Tuning a nanobody against an NTF2-related export protein

The target is an NTF2-related export protein from Neoptera, the group that includes most winged insects. The sequence used here may be just one domain of it.

Target sequence: MSFYQMMRTQIDTACTTAEAFTKLYYESVDKKRHQMARLYMDNGLLVWNGNGANGKDDIQKFFQELPRTEHTLTTLDAQPIVDDAVATQLTFLIQVSGTVRLSGAPMKPFQQTFMITAQGDKWKIVSDCFRLQDGLF

The binder is a nanobody of 117 residues, numbered sequentially along the chain rather than by an antibody scheme.

Starting sequence: QVQLVESGGGLVQSGDSLRLSCTASGRLSDLYFVGWYRQAPGKRRELVADINYDGEAYYADSVKGRFTISRDNTKDTVYLQMNSLKPEDTAVYYCNALSLSLLEEYWGKGTQVTVSS

Structure prediction before any mutation:
């Protein structure tokens, strides 16, 4: 298999995986928050609108304290990441934009970036960065 | 499509134990989360416990320490061991599963658990 054919296969896999994973992610955070920590690596990192949580216990506590959310996705982009130091571990960068309504608040635009890594045929979050896009910053 | 079949419900007395089984028609390892919800008369359906493909379990506070969820991929079955049962555990218990590849949520038909004083 040529380098080009391998990269094209990984790009196709990244797109399909990102669609499935983000559906799981936003269903979980909106409706099944008890599942959230188990979507992350043991040492996973979450930065939510400037608020950091490192590791499953801190991440679960963060989501338990977060107001109820309703997310609507607008854009989804995905690409494979090739790291020479970890060449055997398939890793994807996923970028999402959309709107979110926190309980009792108006809808706000957001952007979110995931780095997810394969564990067999399943995926876990290595890093997760969420930002509300409130206009003027 | 995945079918979920519950078994093991019944009538027991307070303090008794009961084991529920949920067997999936497909491979259990293809399901991201599998677990149990319950609904008592006049109440909303509530989470009891679930377990992911990795074997990581979560328990509702009301059952923590009394119930244990486990999985057997060779039998495509998830078990809920319910110890020290109380009358407030009386409910219909539903198996629930989430498939990543289709992002489809599946429910069993439910099994009645009744705990008398």
């Amino acid at each position: 298999m040529s380098f080009y054919q391998m990269m094209r296969t990984q790009i196709d896999t990244a797109c399909t995986t990102a669609e499935a994973f983000t559906k799981l992610y936003y269903e979980s955070v909106d409706k099944k928050r008890h599942q959230m920590a188990r979507l992350y690596m043991d040492n996973g990192l979450l930065v939510w609108n400037g608020n950091g949580a490192n590791g499953k216990d801190d991440i679960q506590k963060f989501f338990q304290e977060l107001p109820r959310t309703e997310h609507t996705l607008t854009t989804l982009d995905a690409q494979p990441i090739v790291d020479d130091a970890v060449a055997t571990q398939l890793t994807f960068l996923i970028q999402v934009s959309g709107t979110v309504r926190l309980s009792g608040a108006p809808m706000k635009p957001f952007q979110q970036t995931f780095m997810i890594t394969a564990q067999g045929d399943k995926w876990k979050i290595v890093s997760d960065c969420f930002r509300l896009q409130d206009g003027l910053f | 499509q995945v079918q979920l079949v519950e078994s093991g419900g019944g009538l027991v007395q307070s303090g008794d134990s009961l084991r529920l089984s949920c067997t999936a028609s497909g491979r259990l390892s293809d399901l991201y989360f599998v677990g149990w919800y319950r609904q008592a008369p006049g109440k909303r359906r509530e989470l009891v416990a679930d377990i992911n493909y990795d074997g990581e379990a979560y328990y509702a506070d009301s059952v923590k320490g009394r119930f244990t969820i486990s999985r057997d991929n060779t039998k495509d079955t998830v078990y809920l061991q319910m110890n020290s049962l109380k009358p407030e555990d009386t409910a219909v218990y539903y198996c629930n599963a989430l498939s990543l590849s289709l992002l489809e949520e599946y429910w069993g038909k439910g099994t009645q658990v009744t705990v008398s004083s």

The site on the target is mostly helical, running from Thr17 to Leu39 and taking in Lys56, with a strand contributing Lys122, Trp123 and Lys124. All structures and binding outcomes here are computed, not measured. Each variant is one mutation of the current lead, which at first is the starting design.

1. The first variant changes binder aspartate 54 to glutamine. Asp54, in CDR2, forms a salt bridge with target Lys124. The predicted outcome for binding is a steep decline. The model cannot place the variant reliably, so there are no new contacts to read. Glutamine is neutral and longer, and losing the charge pair is a plausible cause.

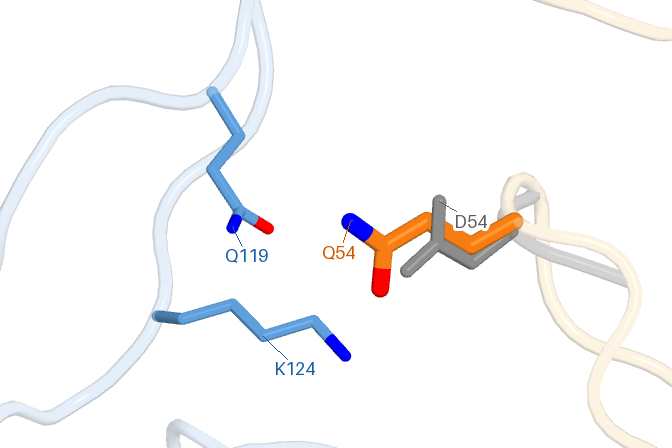
Aspartate 54 to glutamine, laid onto the earlier design's pose near target Gln119 and Lys124, with the old side chain in gray, the new one in orange and target residues in blue. Only one of the repeated predictions is pictured each time, with dashes for its possible hydrogen bonds; a bond that most other predictions lack is treated as absent in the text.

2. In CDR1, binder tyrosine 32 goes to histidine. The tyrosine rests against target Leu24, Leu39 and Lys122 and hydrogen bonds to the backbone of Trp123. This variant brings no predicted gain or loss, and the lead stays. His32 keeps only the Leu24 contact, which suggests that the tyrosine's other interactions are dispensable.

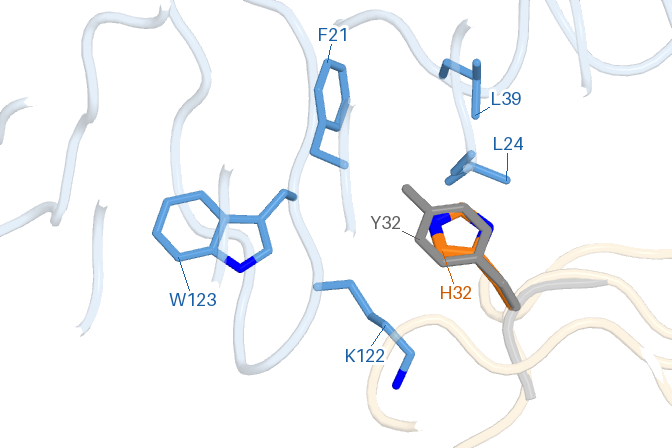
Tyrosine 32 to histidine, with target Phe21, Leu24, Leu39, Lys122 and Trp123.

3. Binder asparagine 96, in CDR3, hydrogen bonds to target Lys32. Changing asparagine 96 to arginine sends predicted affinity far below the current lead's. No trustworthy complex emerges. A long, positive side chain beside a lysine probably brings both crowding and repulsion.

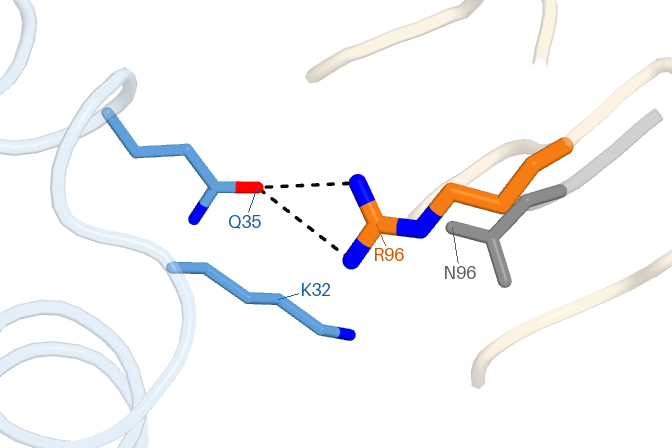
Asparagine 96 to arginine, with target Lys32 and Gln35.

4. Next comes binder tyrosine 58 to tryptophan, at a CDR2 position that leans on target His34. The computed result is a decline in binding. Trp58 still meets His34, and elsewhere binder Glu105 no longer sits close to the like-charged target Glu27. Neither observation explains the decline.

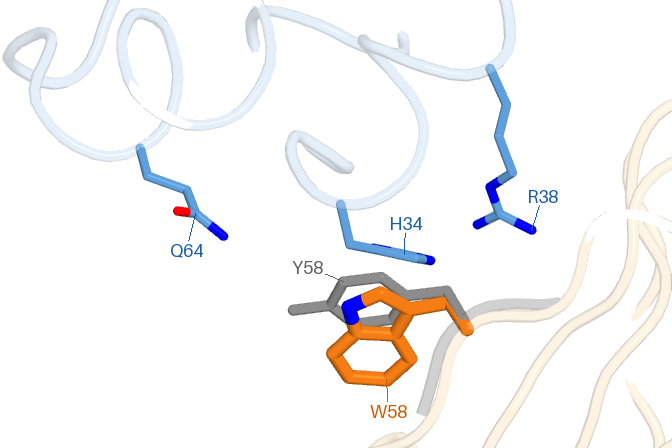
Tyrosine 58 to tryptophan, with target His34, Arg38 and Gln64.

5. In CDR3, binder leucine 98 goes to phenylalanine. The leucine only grazes target Leu24. This variant is a keeper: it is predicted to bind better and becomes the current lead. Phe98 lies against both Lys23 and Leu24, so the larger ring seems to cover helix surface that leucine could hardly reach. Its neighbours adjust. Binder Leu103 trades its packing against those residues for contact with Ala20 and a backbone hydrogen bond to Lys23, while binder Tyr32 lets go of Leu39.

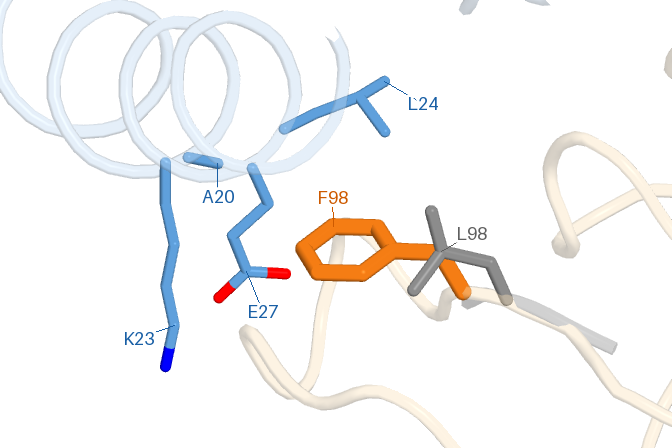
Leucine 98 to phenylalanine, with target Ala20, Lys23, Leu24 and Glu27.

6. Binder asparagine 52, in CDR2, just brushes target Arg38. With asparagine 52 to aspartate, modelled affinity falls well short of the current lead's. Asp52 does settle against Arg38, but without a salt bridge. Meanwhile, binder Asp50 loses its backbone hydrogen bond to Arg38, and binder Glu56 loses its salt bridge to Lys124. The loop already carries Asp50, Asp54 and Glu56, and another acid may upset their arrangement.

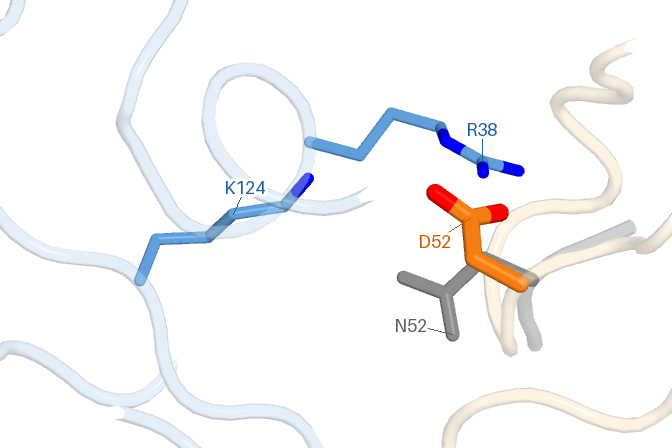
Asparagine 52 to aspartate, with target Arg38 and Lys124.

7. This variant changes binder phenylalanine 98 to lysine, replacing the ring that covers target Lys23 and Leu24. The expected effect on binding is a large decline, and the model finds no convincing arrangement. Although target Glu27 is nearby, lysine probably suits the greasy Leu24 surface poorly and may be repelled by Lys23.

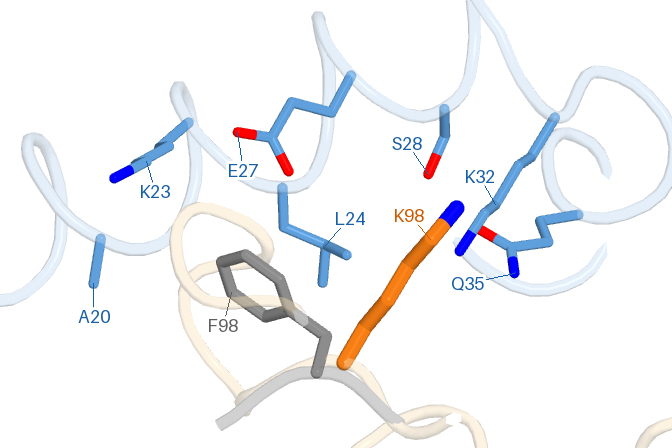
Phenylalanine 98 to lysine, laid onto the earlier design's pose, with target Ala20, Lys23, Leu24, Glu27, Ser28, Lys32 and Gln35.

8. Binder leucine 100, in CDR3, sits against target Ala20 and Leu24 in the current lead. The leucine 100 to phenylalanine variant is predicted to bind better, and it takes over as lead, carrying Phe98 with it. Phe100 gives up Leu24 but reaches Thr17, Ala20, Phe21 and Trp123. The ring likely fills a nonpolar patch between helix and strand, where it finds aromatic partners. Close approaches between like charges also disappear, from binder Asp30 to target Asp121 and from binder Glu56 to target Asp42, which may help.

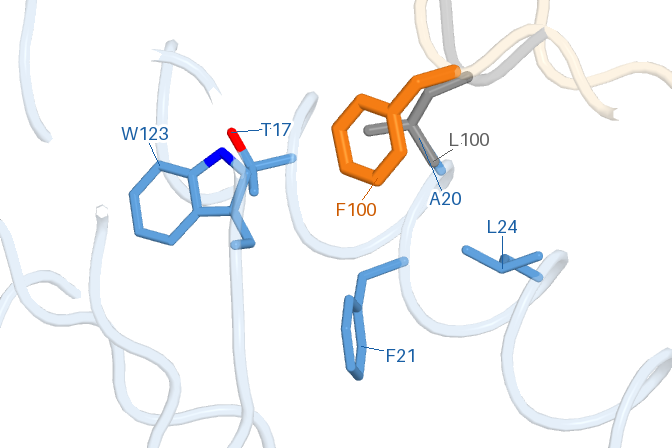
Leucine 100 to phenylalanine, with target Thr17, Ala20, Phe21, Leu24 and Trp123.

9. Binder glutamate 56, in CDR2, forms salt bridges with target Lys56 and Lys124, lies along Arg38 and makes a backbone hydrogen bond with it. Changing glutamate 56 to tryptophan lowers predicted affinity, so the lead stays. Trp56 keeps that hydrogen bond and touches Ala37, Arg38 and Lys56, but the salt bridges are gone, as is a contact between binder Tyr37 and target Lys32. On this positive surface, bulk appears to be a poor substitute for charge.

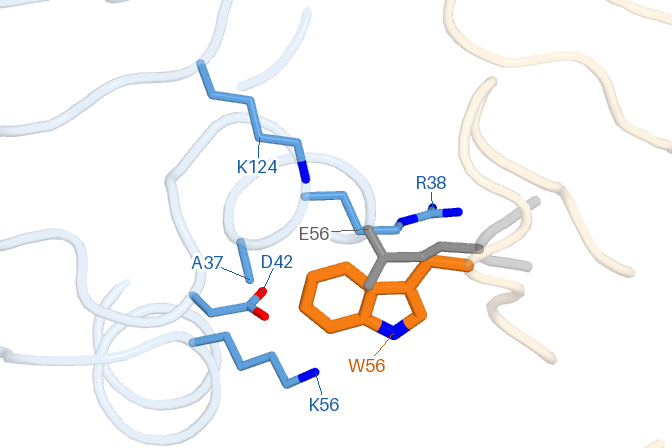
Glutamate 56 to tryptophan, with target Ala37, Arg38, Asp42, Lys56 and Lys124.

10. In CDR1, binder phenylalanine 33 goes to leucine. The ring nestles among target Leu24, Gln35, Arg38 and Leu39. The predicted outcome is a sharp decline in binding, with no dependable model of the complex. Leucine is still hydrophobic, so the ring's size and flat shape are probably what this spot needs.

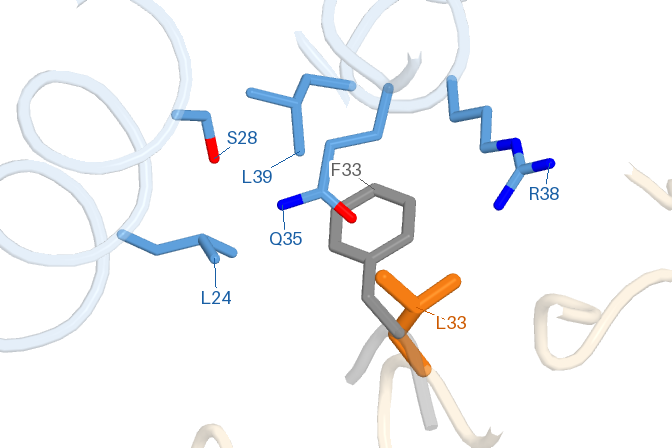
Phenylalanine 33 to leucine, with target Leu24, Ser28, Gln35, Arg38 and Leu39.

11. Binder tyrosine 53, in CDR2, rests on target Lys122. The tyrosine 53 to serine variant comes out about even in predicted binding and is not carried forward. Ser53 only skims Asp121 and Lys122, and binder Glu56 is again close to target Asp42. The tyrosine's contact seems to contribute little.

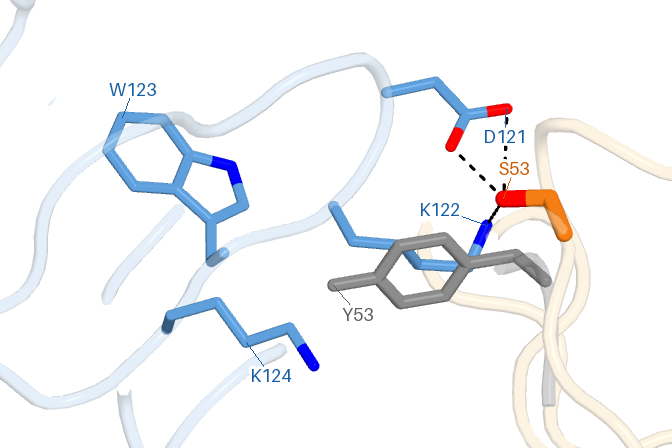
Tyrosine 53 to serine, with target Asp121, Lys122, Trp123 and Lys124.

12. Now binder phenylalanine 100 goes to tryptophan, in the patch formed by target Thr17, Ala20, Phe21 and Trp123. Computed affinity shows no real departure from the current lead, so Phe100 stays. Trp100 touches the same residues, while binder Tyr32 loses its hydrogen bond to the Trp123 backbone. The patch apparently accepts either aromatic side chain without rewarding the extra size.

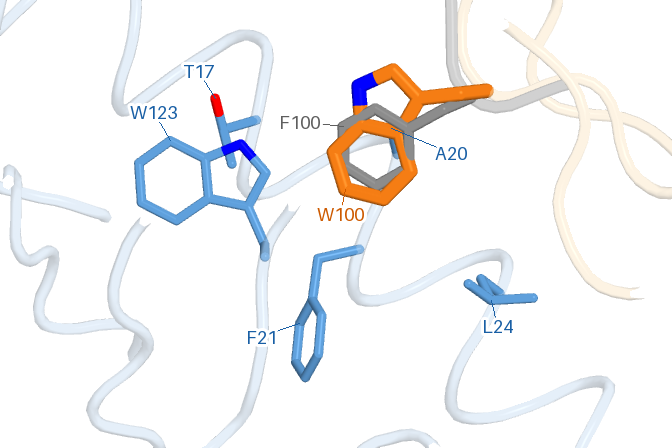
Phenylalanine 100 to tryptophan, with target Thr17, Ala20, Phe21, Leu24 and Trp123.

13. Binder aspartate 50, in CDR2, hydrogen bonds to target His34 and Gln35, and holds Arg38 through a salt bridge and a backbone hydrogen bond. The mutation is aspartate 50 to asparagine. The modelled result is a large decline in binding, and the complex becomes too uncertain to interpret. Asparagine has nearly the same shape but is neutral, which points to the negative charge as the important feature.

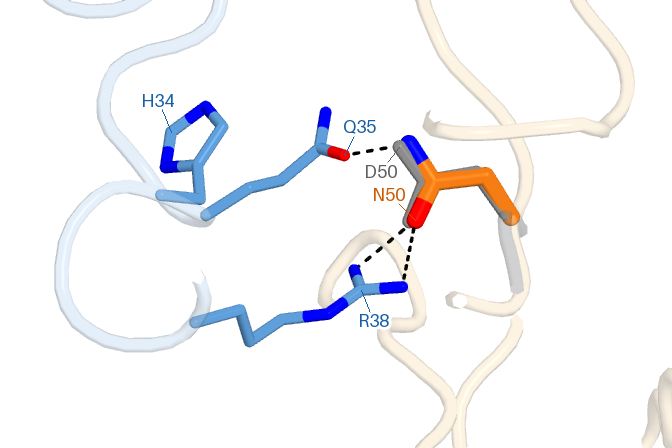
Aspartate 50 to asparagine, with target His34, Gln35 and Arg38.

14. At the same binder position, aspartate 50 to histidine puts a ring where the acid meets target His34, Gln35 and Arg38. This variant is dropped, with far weaker predicted binding. Again the model offers no credible placement. Histidine can hydrogen bond but, like asparagine, supplies no negative charge for Arg38, and its bulk may add to the problem.

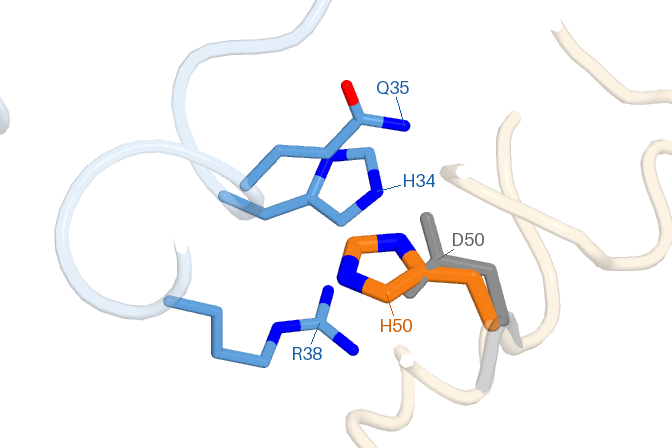
Aspartate 50 to histidine, laid onto the earlier design's pose, with target His34, Gln35 and Arg38.

15. Binder aspartate 54, still paired with target Lys124, goes to serine. Predicted affinity declines from the current lead, which stays in place. Ser54 makes no lasting contact with the target. Binder Tyr37 also loses target Lys32, and binder Glu56 comes near target Asp42. Serine and glutamine both remove the charge, supporting a role for the salt bridge, though the contacts do not explain why glutamine's decline is steeper.

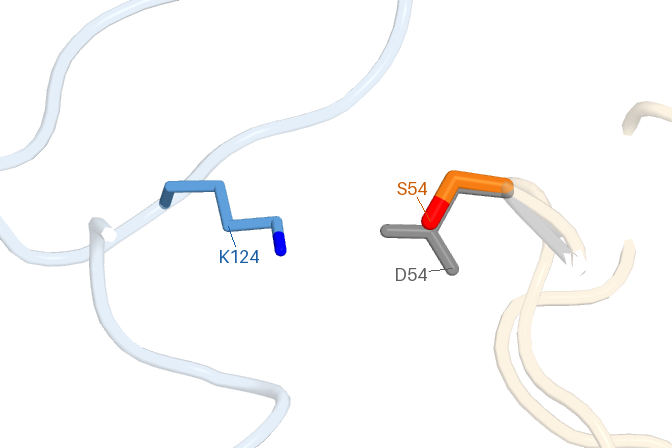
Aspartate 54 to serine, with target Lys124.

The best design overall is variant 8, which combines leucine 98 to phenylalanine with leucine 100 to phenylalanine. It is predicted to bind far better than the start, and its interface is modelled with confidence.

Final sequence: QVQLVESGGGLVQSGDSLRLSCTASGRLSDLYFVGWYRQAPGKRRELVADINYDGEAYYADSVKGRFTISRDNTKDTVYLQMNSLKPEDTAVYYCNAFSFSLLEEYWGKGTQVTVSS

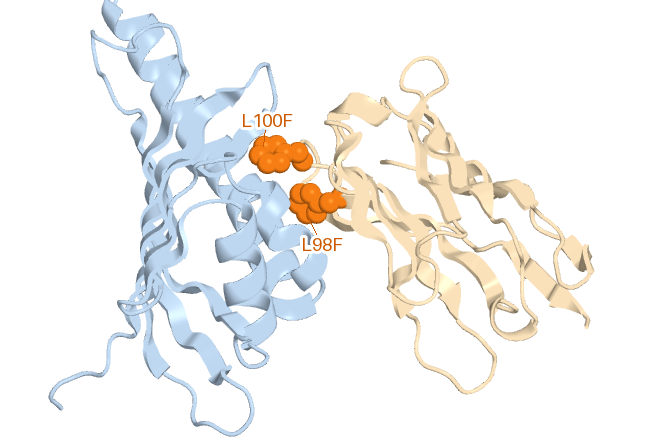
The whole final complex, with the target in pale blue, the binder in pale orange and the side chains that differ from the start as orange spheres.

So what does this target want? On its nonpolar surface, the predictions favor aromatic rings from the binder: Phe33 among target Leu24, Gln35, Arg38 and Leu39, Phe98 over Lys23 and Leu24, and phenylalanine or tryptophan at 100 beside Phe21 and Trp123. On its positive surface, they favor well-placed binder acids: Asp50 for target Arg38, Asp54 for Lys124, and Glu56 for Lys56 and Lys124. Binder positions 32 and 53 look more forgiving, accepting histidine and serine respectively.

The predictions argue against neutralizing those acids, adding another at binder position 52, shrinking Phe33 or enlarging Tyr58. They also disfavor positive side chains at binder positions 96 and 98, where the target already presents lysines of its own.